The target was a DUF3848 domain-containing protein from Blautia.

Target sequence: MGVKQDYLMRMINDIVRGLALVLTGKKEVRYELPQEQERTEEENLYARILEMADRGEINEAENILLGDFPENTPDYGIMVADFYQHLDEFDDDFLEEHDYSREEILEGLESLAEEYGLTES

Starting minibinder sequence: MRRRRRRSSSIIEFIARLIPLLARNFTRRLENGELDDEQIYAYFEDLFDFIQLYLRAYYEERNQ

Predicted structure:
């Protein structure tokens, strides 16, 4: 059963590209962490969030990124987009095993897009 | 700690909100001279992909 998941992955890819274009003018947005000694505290926190997701603590990682991250973090929107791209790289079985889904990736990206579309510069 | 489980929106509603966002952003940057040819192509490519997804979702919802 890959047809539904393929459709969701295509949607995620298109939304990420649209957000990347809106945020930066580039087709892709990836957040490259500096070497550990050069990281800010926010970047150290993001690195730990990614490690949590890699261990299968996906919902917990998402909750910290969306709910407990420092306000006014530079490039926060890029970081959130990068996080959902990271999650979309997991296979279906890994996501399902850890009580997550591609539909939840879409919901997160939708919320990010709404924040951007509703905010006037 | 915040649960981000928003009520699901119809896929049509979501795509319908994203298309104008992308189009407005494209128009603004184009008028400001901010885009090269590769970026212009990227905007069109993404808009076409969204239009295809919109039509597919619209067709599937009508056939329920």
């Amino acid at each position: 059963m890959g047809v539904k998941q393929d459709y969701l992955m295509r949607m995620i890819n298109d939304i990420v590209r649209g957000l990347a274009l809106v945020l930066t003018g580039k087709k892709e947005v990836r957040y490259e962490l500096p070497q550990e000694q050069e990281r800010t505290e926010e970047e150290n926190l993001y690195a730990r969030i990614l490690e949590m997701a890699d261990r299968g603590e996906i919902n917990e990682a998402e909750n910290i990124l969306l709910g407990d991250f420092p306000e006014n973090t530079p490039d926060y929107g890029i970081m959130v987009a990068d996080f959902y791209q990271h999650l979309d790289e997991f296979d279906d079985d890994f996501l399902e095993e850890h009580d997550y889904s591609r539909e939840e990736i879409l919901e997160g990206l939708e919320s990010l897009a709404e924040e951007y579309g509703l905010t006037e510069s | 700690m915040r649960r981000r489980r928003r009520r699901s929106s119809s896929i049509i509603e979501f795509i319908a909100r994203l298309i104008p966002l992308l189009a407005r952003n494209f128009t603004r940057r184009l008028e400001n001279g901010e885009l090269d040819d590769e970026q212009i192509y990227a905007y069109f490519e993404d808009l076409f992909d969204f239009i295809q997804l919109y039509l597919r979702a619209y067709y599937e919802e009508r056939n329920q």

All structures and changes in binding described here were predictions, not measurements.

The first design carried the binder mutation Phe14→Arg, and predicted affinity rose sharply. In helix 1, the phenylalanine had rested against target Ile15 and Glu110. Arginine instead formed salt bridges with target Glu103 and Glu110 and lay along Leu106. Charge pairing with this acidic patch probably contributed, although the binder also shifted on the target. This design became the reference, the best so far and the basis for further mutations.

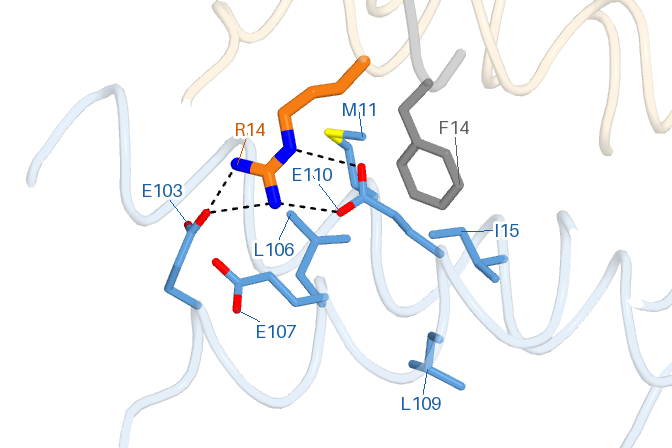
Phe14→Arg near target Ile15, Glu103, Leu106 and Glu110, with the old side chain gray, the new one orange and target residues blue. Throughout, dashed lines are the polar contacts of just the one model drawn; the discussion ignores those that don't recur across predictions.

Glu60→Leu, in helix 2, reduced predicted binding and was not kept. The glutamate had hydrogen-bonded to target Tyr7, whereas leucine could only lean against it. Nonpolar contact apparently did not make up for the lost bond in this pose.

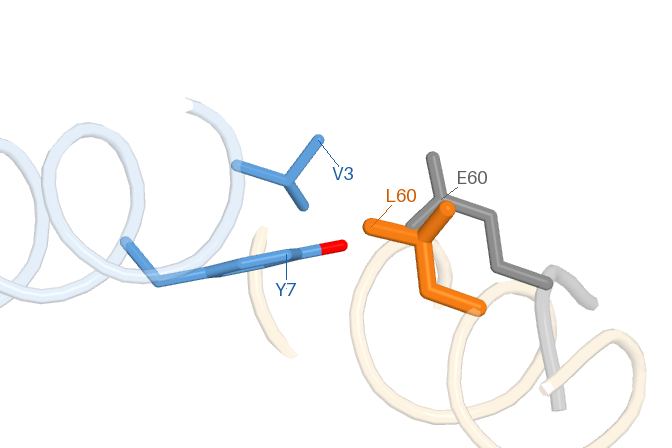
Glu60→Leu beside target Val3 and Tyr7.

Ala42→Ile was expected to hurt, so alanine stayed. The small helix 2 side chain had touched target Leu21, and isoleucine reached target Arg17 and Lys27 as well. More contact was no advantage here, perhaps because a bulky, branched hydrocarbon fitted poorly beside two charged residues.

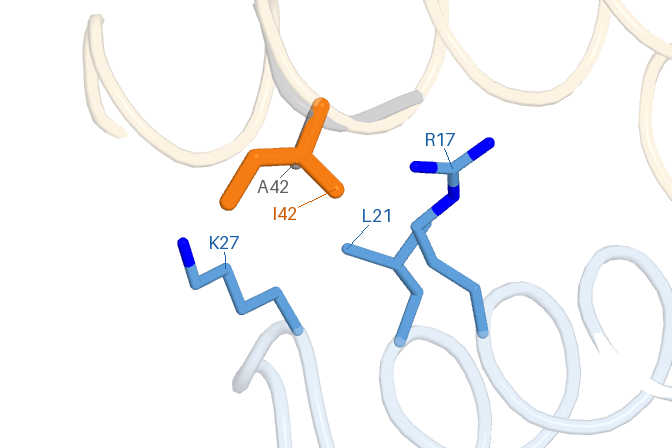
Ala42→Ile among target Arg17, Leu21 and Lys27.

With Arg4→His, predicted binding was essentially unchanged, and the reference stood. This loop arginine had formed salt bridges with target Glu62 and Glu104, while histidine only grazed target Glu107. Ion pairs made from a presumably flexible loop seemed to be worth little.

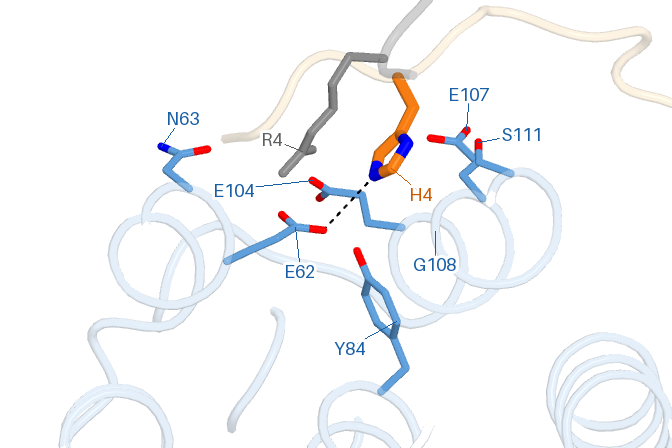
Arg4→His with target Glu62, Glu104 and Glu107.

Combining Asp46→Gln with Ala57→Met caused a large fall in predicted affinity, and both were discarded. In helix 2, Asp46 had paired with target Arg17 and hydrogen-bonded to the backbone of target Gly18, while Ala57 had sat against target Tyr7. The mutant could not be placed reliably on the target, so its contacts were unknown, and neither mutation could be singled out.

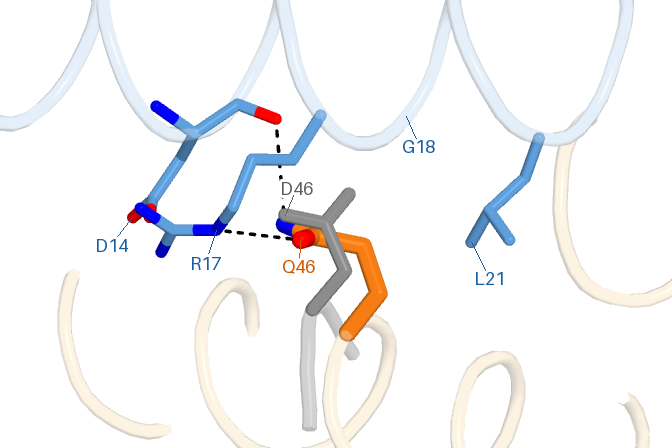
Asp46→Gln with target Asp14, Arg17, Gly18 and Leu21.

Asp46→Val improved predicted binding and entered the reference. Despite its salt bridge and hydrogen bond, the aspartate had held a negative charge close to target Asp14. Valine gave up those polar interactions and packed against target Arg17, whose side chain has a long nonpolar stem. Relief of charge repulsion may have outweighed the bonds lost.

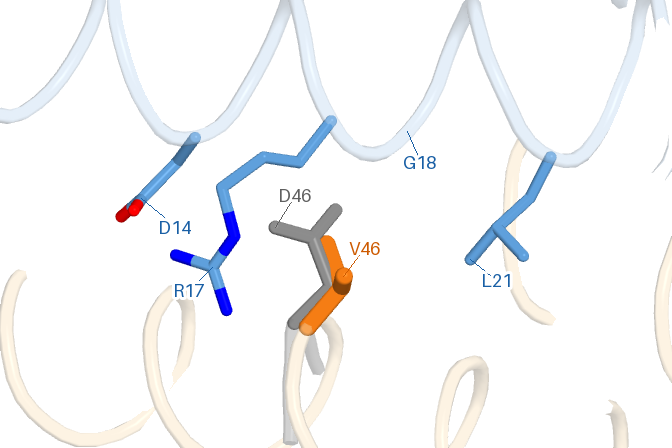
Asp46→Val near target Asp14, Arg17, Gly18 and Leu21.

After Arg14→Ile, predicted affinity fell steeply, and arginine was retained. Isoleucine touched target Met11 and Glu110 but could not replace the salt bridges to Glu103 and Glu110. Hydrogen bonds from binder Arg56, Ala57 and Glu60 to target Tyr7 also disappeared, suggesting that the cost extended to the other helix.

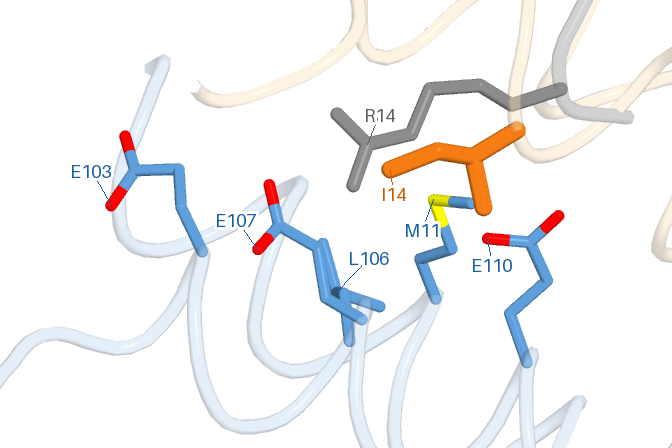
Arg14→Ile among target Met11, Glu103, Leu106 and Glu110.

Arg5→His made little difference to predicted binding and was not adopted. The arginine had only brushed target Glu107, and histidine found no lasting partner, consistent with a minor role for this part of the loop.

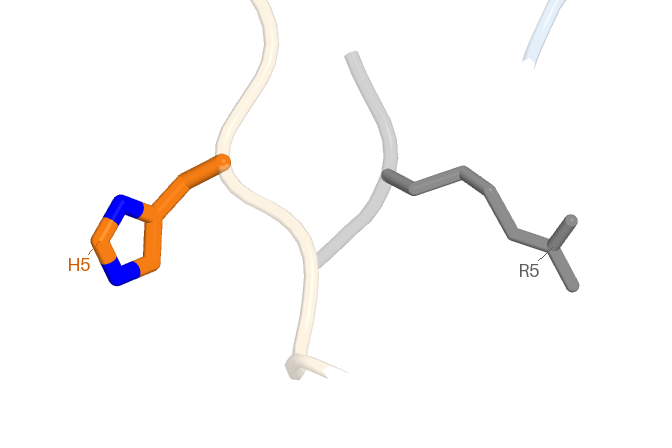
Arg5→His, with the old binder overlaid on the new pose and no target residue near enough to draw.

The pair Arg14→Phe and Arg56→Glu lowered predicted affinity, leaving the reference in place. Phenylalanine exchanged the salt bridges at position 14 for packing against target Ile15 and Glu110. In helix 2, Glu56 turned a like-charge approach to target Arg10 into a salt bridge. However, the pose moved, and binder positions 56, 57 and 60 lost contacts with target Tyr7. Either mutation could have been responsible for the decline.

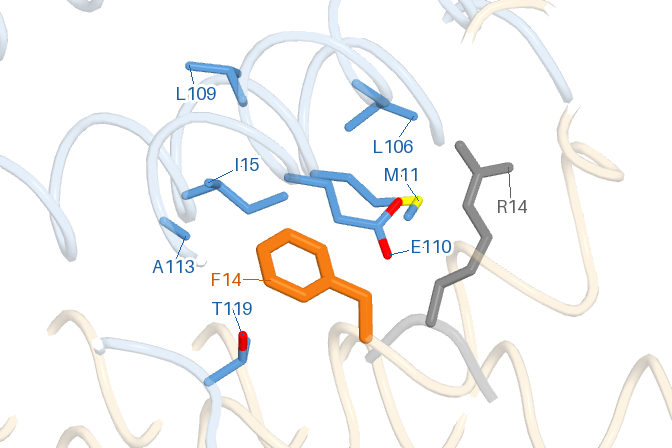
Arg14→Phe with target Ile15, Leu109, Glu110 and Ala113.

Arg14→Trp together with Gln39→Asp was expected to hurt, and neither was kept. Tryptophan spread over target Ile15, Leu106, Leu109 and Glu110, without arginine's ion pairs. In helix 2, Asp39 traded a hydrogen bond to the backbone of target Gly25 for a salt bridge with target Lys26. The binder shifted and its Ile11, Ile15 and Ala42 lost packing contacts, possibly the price of accommodating the large indole ring.

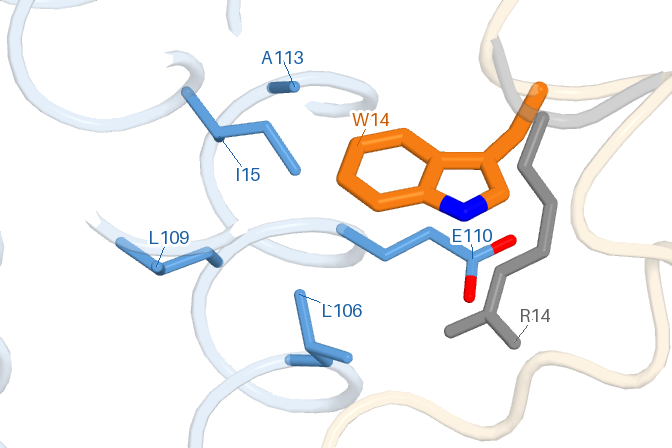
Arg14→Trp near target Ile15, Leu106, Leu109 and Glu110, with the old binder overlaid on the new pose.

Arg24→His left predicted affinity about level and was set aside. Neither side chain at this helix 1 position engaged the target consistently. A salt bridge appeared elsewhere, between binder Glu38 and target Lys27, without evident benefit.

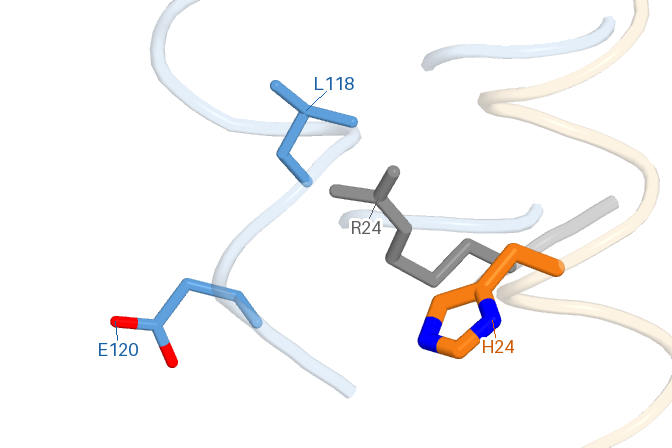
Arg24→His with target Leu118 and Glu120.

When Arg14→Phe was combined with Phe50→Leu, predicted affinity rose, and the design became the reference. In a shifted pose, Phe14 replaced arginine's salt bridges with broad packing against target Ile15, Leu109, Glu110, Ala113 and Leu118. Leu50, in helix 2, kept its predecessor's contacts with target Asp14 and Ile15. Since phenylalanine at position 14 had fared worse in designs bearing Phe50, the smaller leucine may have let the ring settle into this largely nonpolar patch. Leu50 was not tested alone, however.

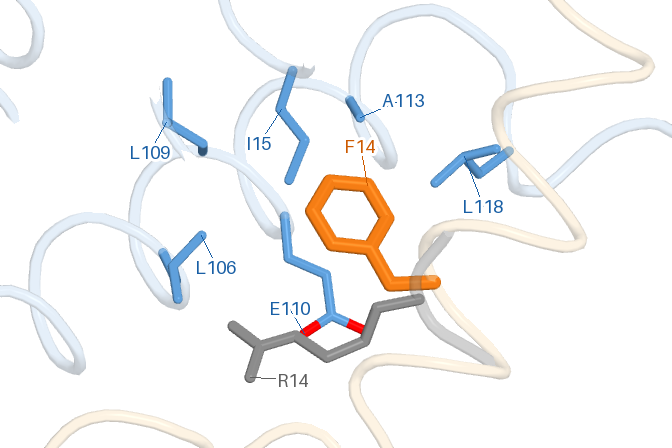
Arg14→Phe among target Ile15, Leu109, Glu110, Ala113 and Leu118, with the old binder overlaid on the new pose.

A design with Gln39→Asp and Glu60→Arg roughly matched the reference in predicted binding and did not replace it. Asp39 again swapped the backbone hydrogen bond at target Gly25 for a salt bridge to target Lys26, plausibly an even trade. Glu60 now had only marginal contact with target Tyr7, and arginine's fuller packing there brought no net gain in this pairing.

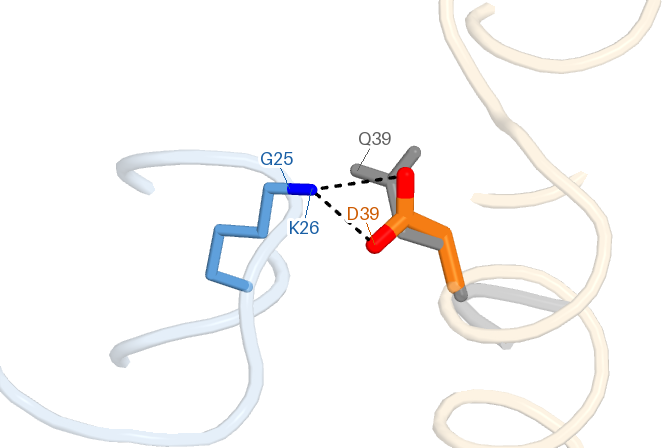
Gln39→Asp beside target Gly25 and Lys26.

Leu21→Met, in binder helix 1, was expected neither to help nor to hurt, and leucine remained. Leucine had contacted target Val22, Gly117 and Leu118, whereas methionine lay against target Ala113. The site appeared to accept either of these similarly sized hydrophobic residues.

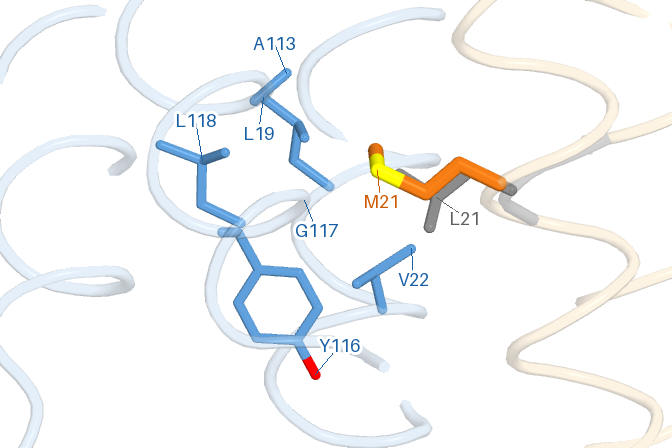
Leu21→Met among target Val22, Ala113, Gly117 and Leu118.

With Arg24→Gln and Arg56→Tyr, predicted binding was reduced, so both were dropped. Glutamine lost faint contacts with target Gly117 and Ser121, while tyrosine lay against target Tyr7 as arginine had. These small differences did not readily explain the result, though binder Phe14 also parted from target Leu118, and binder Leu21 from target Val22.

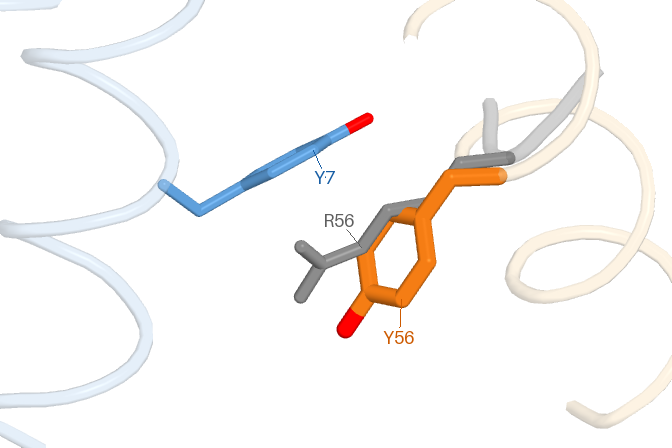
Arg56→Tyr beside target Tyr7.

Leu22→Val with Ala57→Val was expected to help, and both joined the reference. In helix 1, the shorter side chain at position 22 sat against target Gly18 instead of target Leu21. Val57 skimmed target Tyr7 and Met11, where alanine had skimmed only Tyr7. Binder Leu21 and Asn25 also gained contacts with target Glu120, including a hydrogen bond from Asn25. A compact residue opposite glycine may have seated the helix better, but the two mutations were not separated.

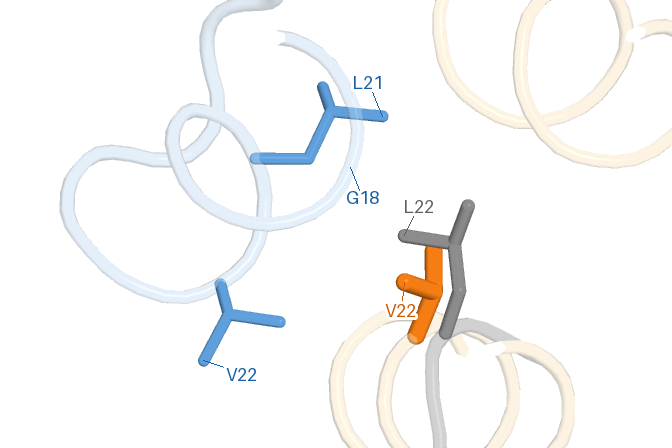
Leu22→Val facing target Gly18, Leu21 and Val22.

On introducing Arg17→Ala and Leu53→Ser, predicted affinity fell, and the pair was rejected. In helix 1, alanine touched target Leu118 but lost arginine's salt bridges to target Glu110 and Glu114. In helix 2, serine hydrogen-bonded to target Asp14 in place of leucine's packing against target Met11. Losing the charge pairing, the hydrophobic cover or both could account for the result.

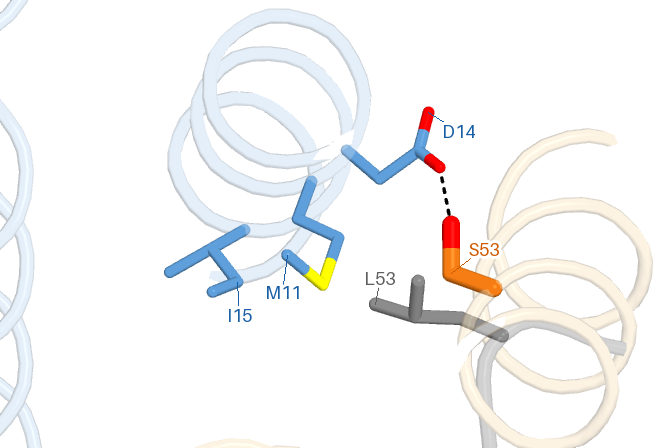
Leu53→Ser near target Met11, Asp14 and Ile15.

Glu31→Arg plus Glu60→Arg had no appreciable effect on predicted binding, and the reference was retained. Position 31, in helix 1, made no stable target contact with either residue. Position 60 rested against target Tyr7 in both forms, suggesting that the sign of its charge mattered little.

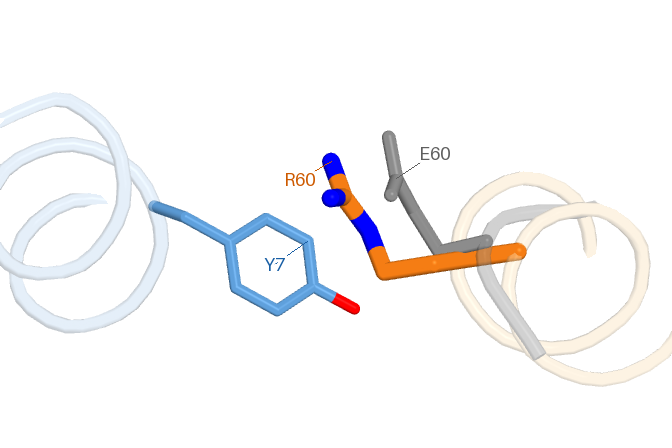
Glu60→Arg beside target Tyr7.

Arg17→Leu greatly reduced predicted binding and was not kept. Leucine could not form the salt bridges that binder Arg17 had made with target Glu110 and Glu114, and no dependable model of the complex emerged. This single mutation suggested that the positive charge helped anchor helix 1.

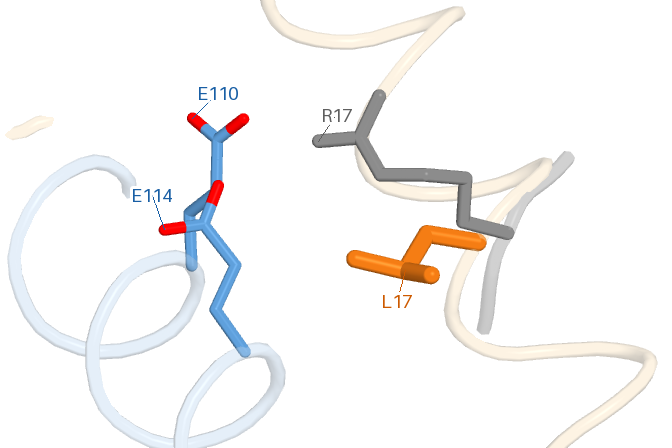
Arg17→Leu with target Glu110 and Glu114, the variant overlaid on the reference pose.

The best design overall was the one produced by Leu22→Val and Ala57→Val. It also carried Asp46→Val and Phe50→Leu, with position 14 restored to phenylalanine, and its predicted binding was far better than that of the starting design.

Final sequence: MRRRRRRSSSIIEFIARLIPLVARNFTRRLENGELDDEQIYAYFEVLFDLIQLYLRVYYEERNQ

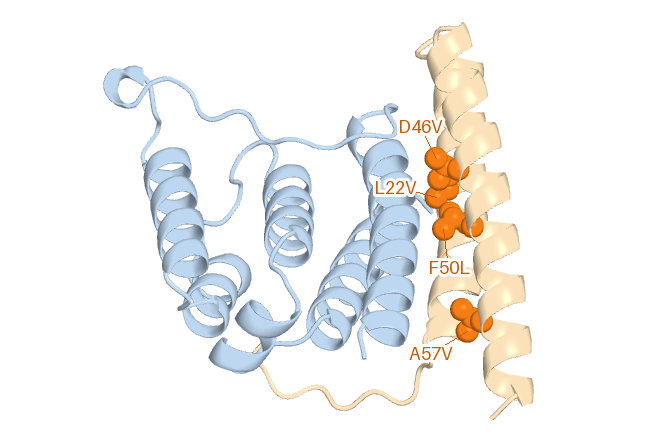
The final complex, with the target pale blue, the binder pale orange and side chains that differ from the start as orange spheres.

Taken together, the predictions favored a closely fitted hydrophobic core bordered by polar anchors. On binder helix 1, this meant Phe14 against target Ile15, Leu109 and Ala113, aliphatic residues at positions 11, 18, 21 and 22, and a positive Arg17 facing target Glu110 and Glu114. Position 14 depended on context, with arginine preferred alongside Phe50 and phenylalanine succeeding alongside Leu50. On helix 2, the favored residues were a small Ala42, an uncharged Val46 against target Arg17, and leucines at 50 and 53 against target Asp14 and Met11. Binder Asn25, Arg29, Gln39 and Tyr43 supplied hydrogen bonds to the target backbone at Leu21, Val22 and Gly25, although only Gln39 was varied.

The predictions argued against removing the charge at binder position 17, placing isoleucine at 14 or 42, leaving an acid at 46 near target Asp14, or using leucine at 60 where glutamate hydrogen-bonded to target Tyr7. The substitutions at binder positions 4, 5 and 31 made little difference, and extra contacts or salt bridges did not by themselves ensure higher predicted affinity.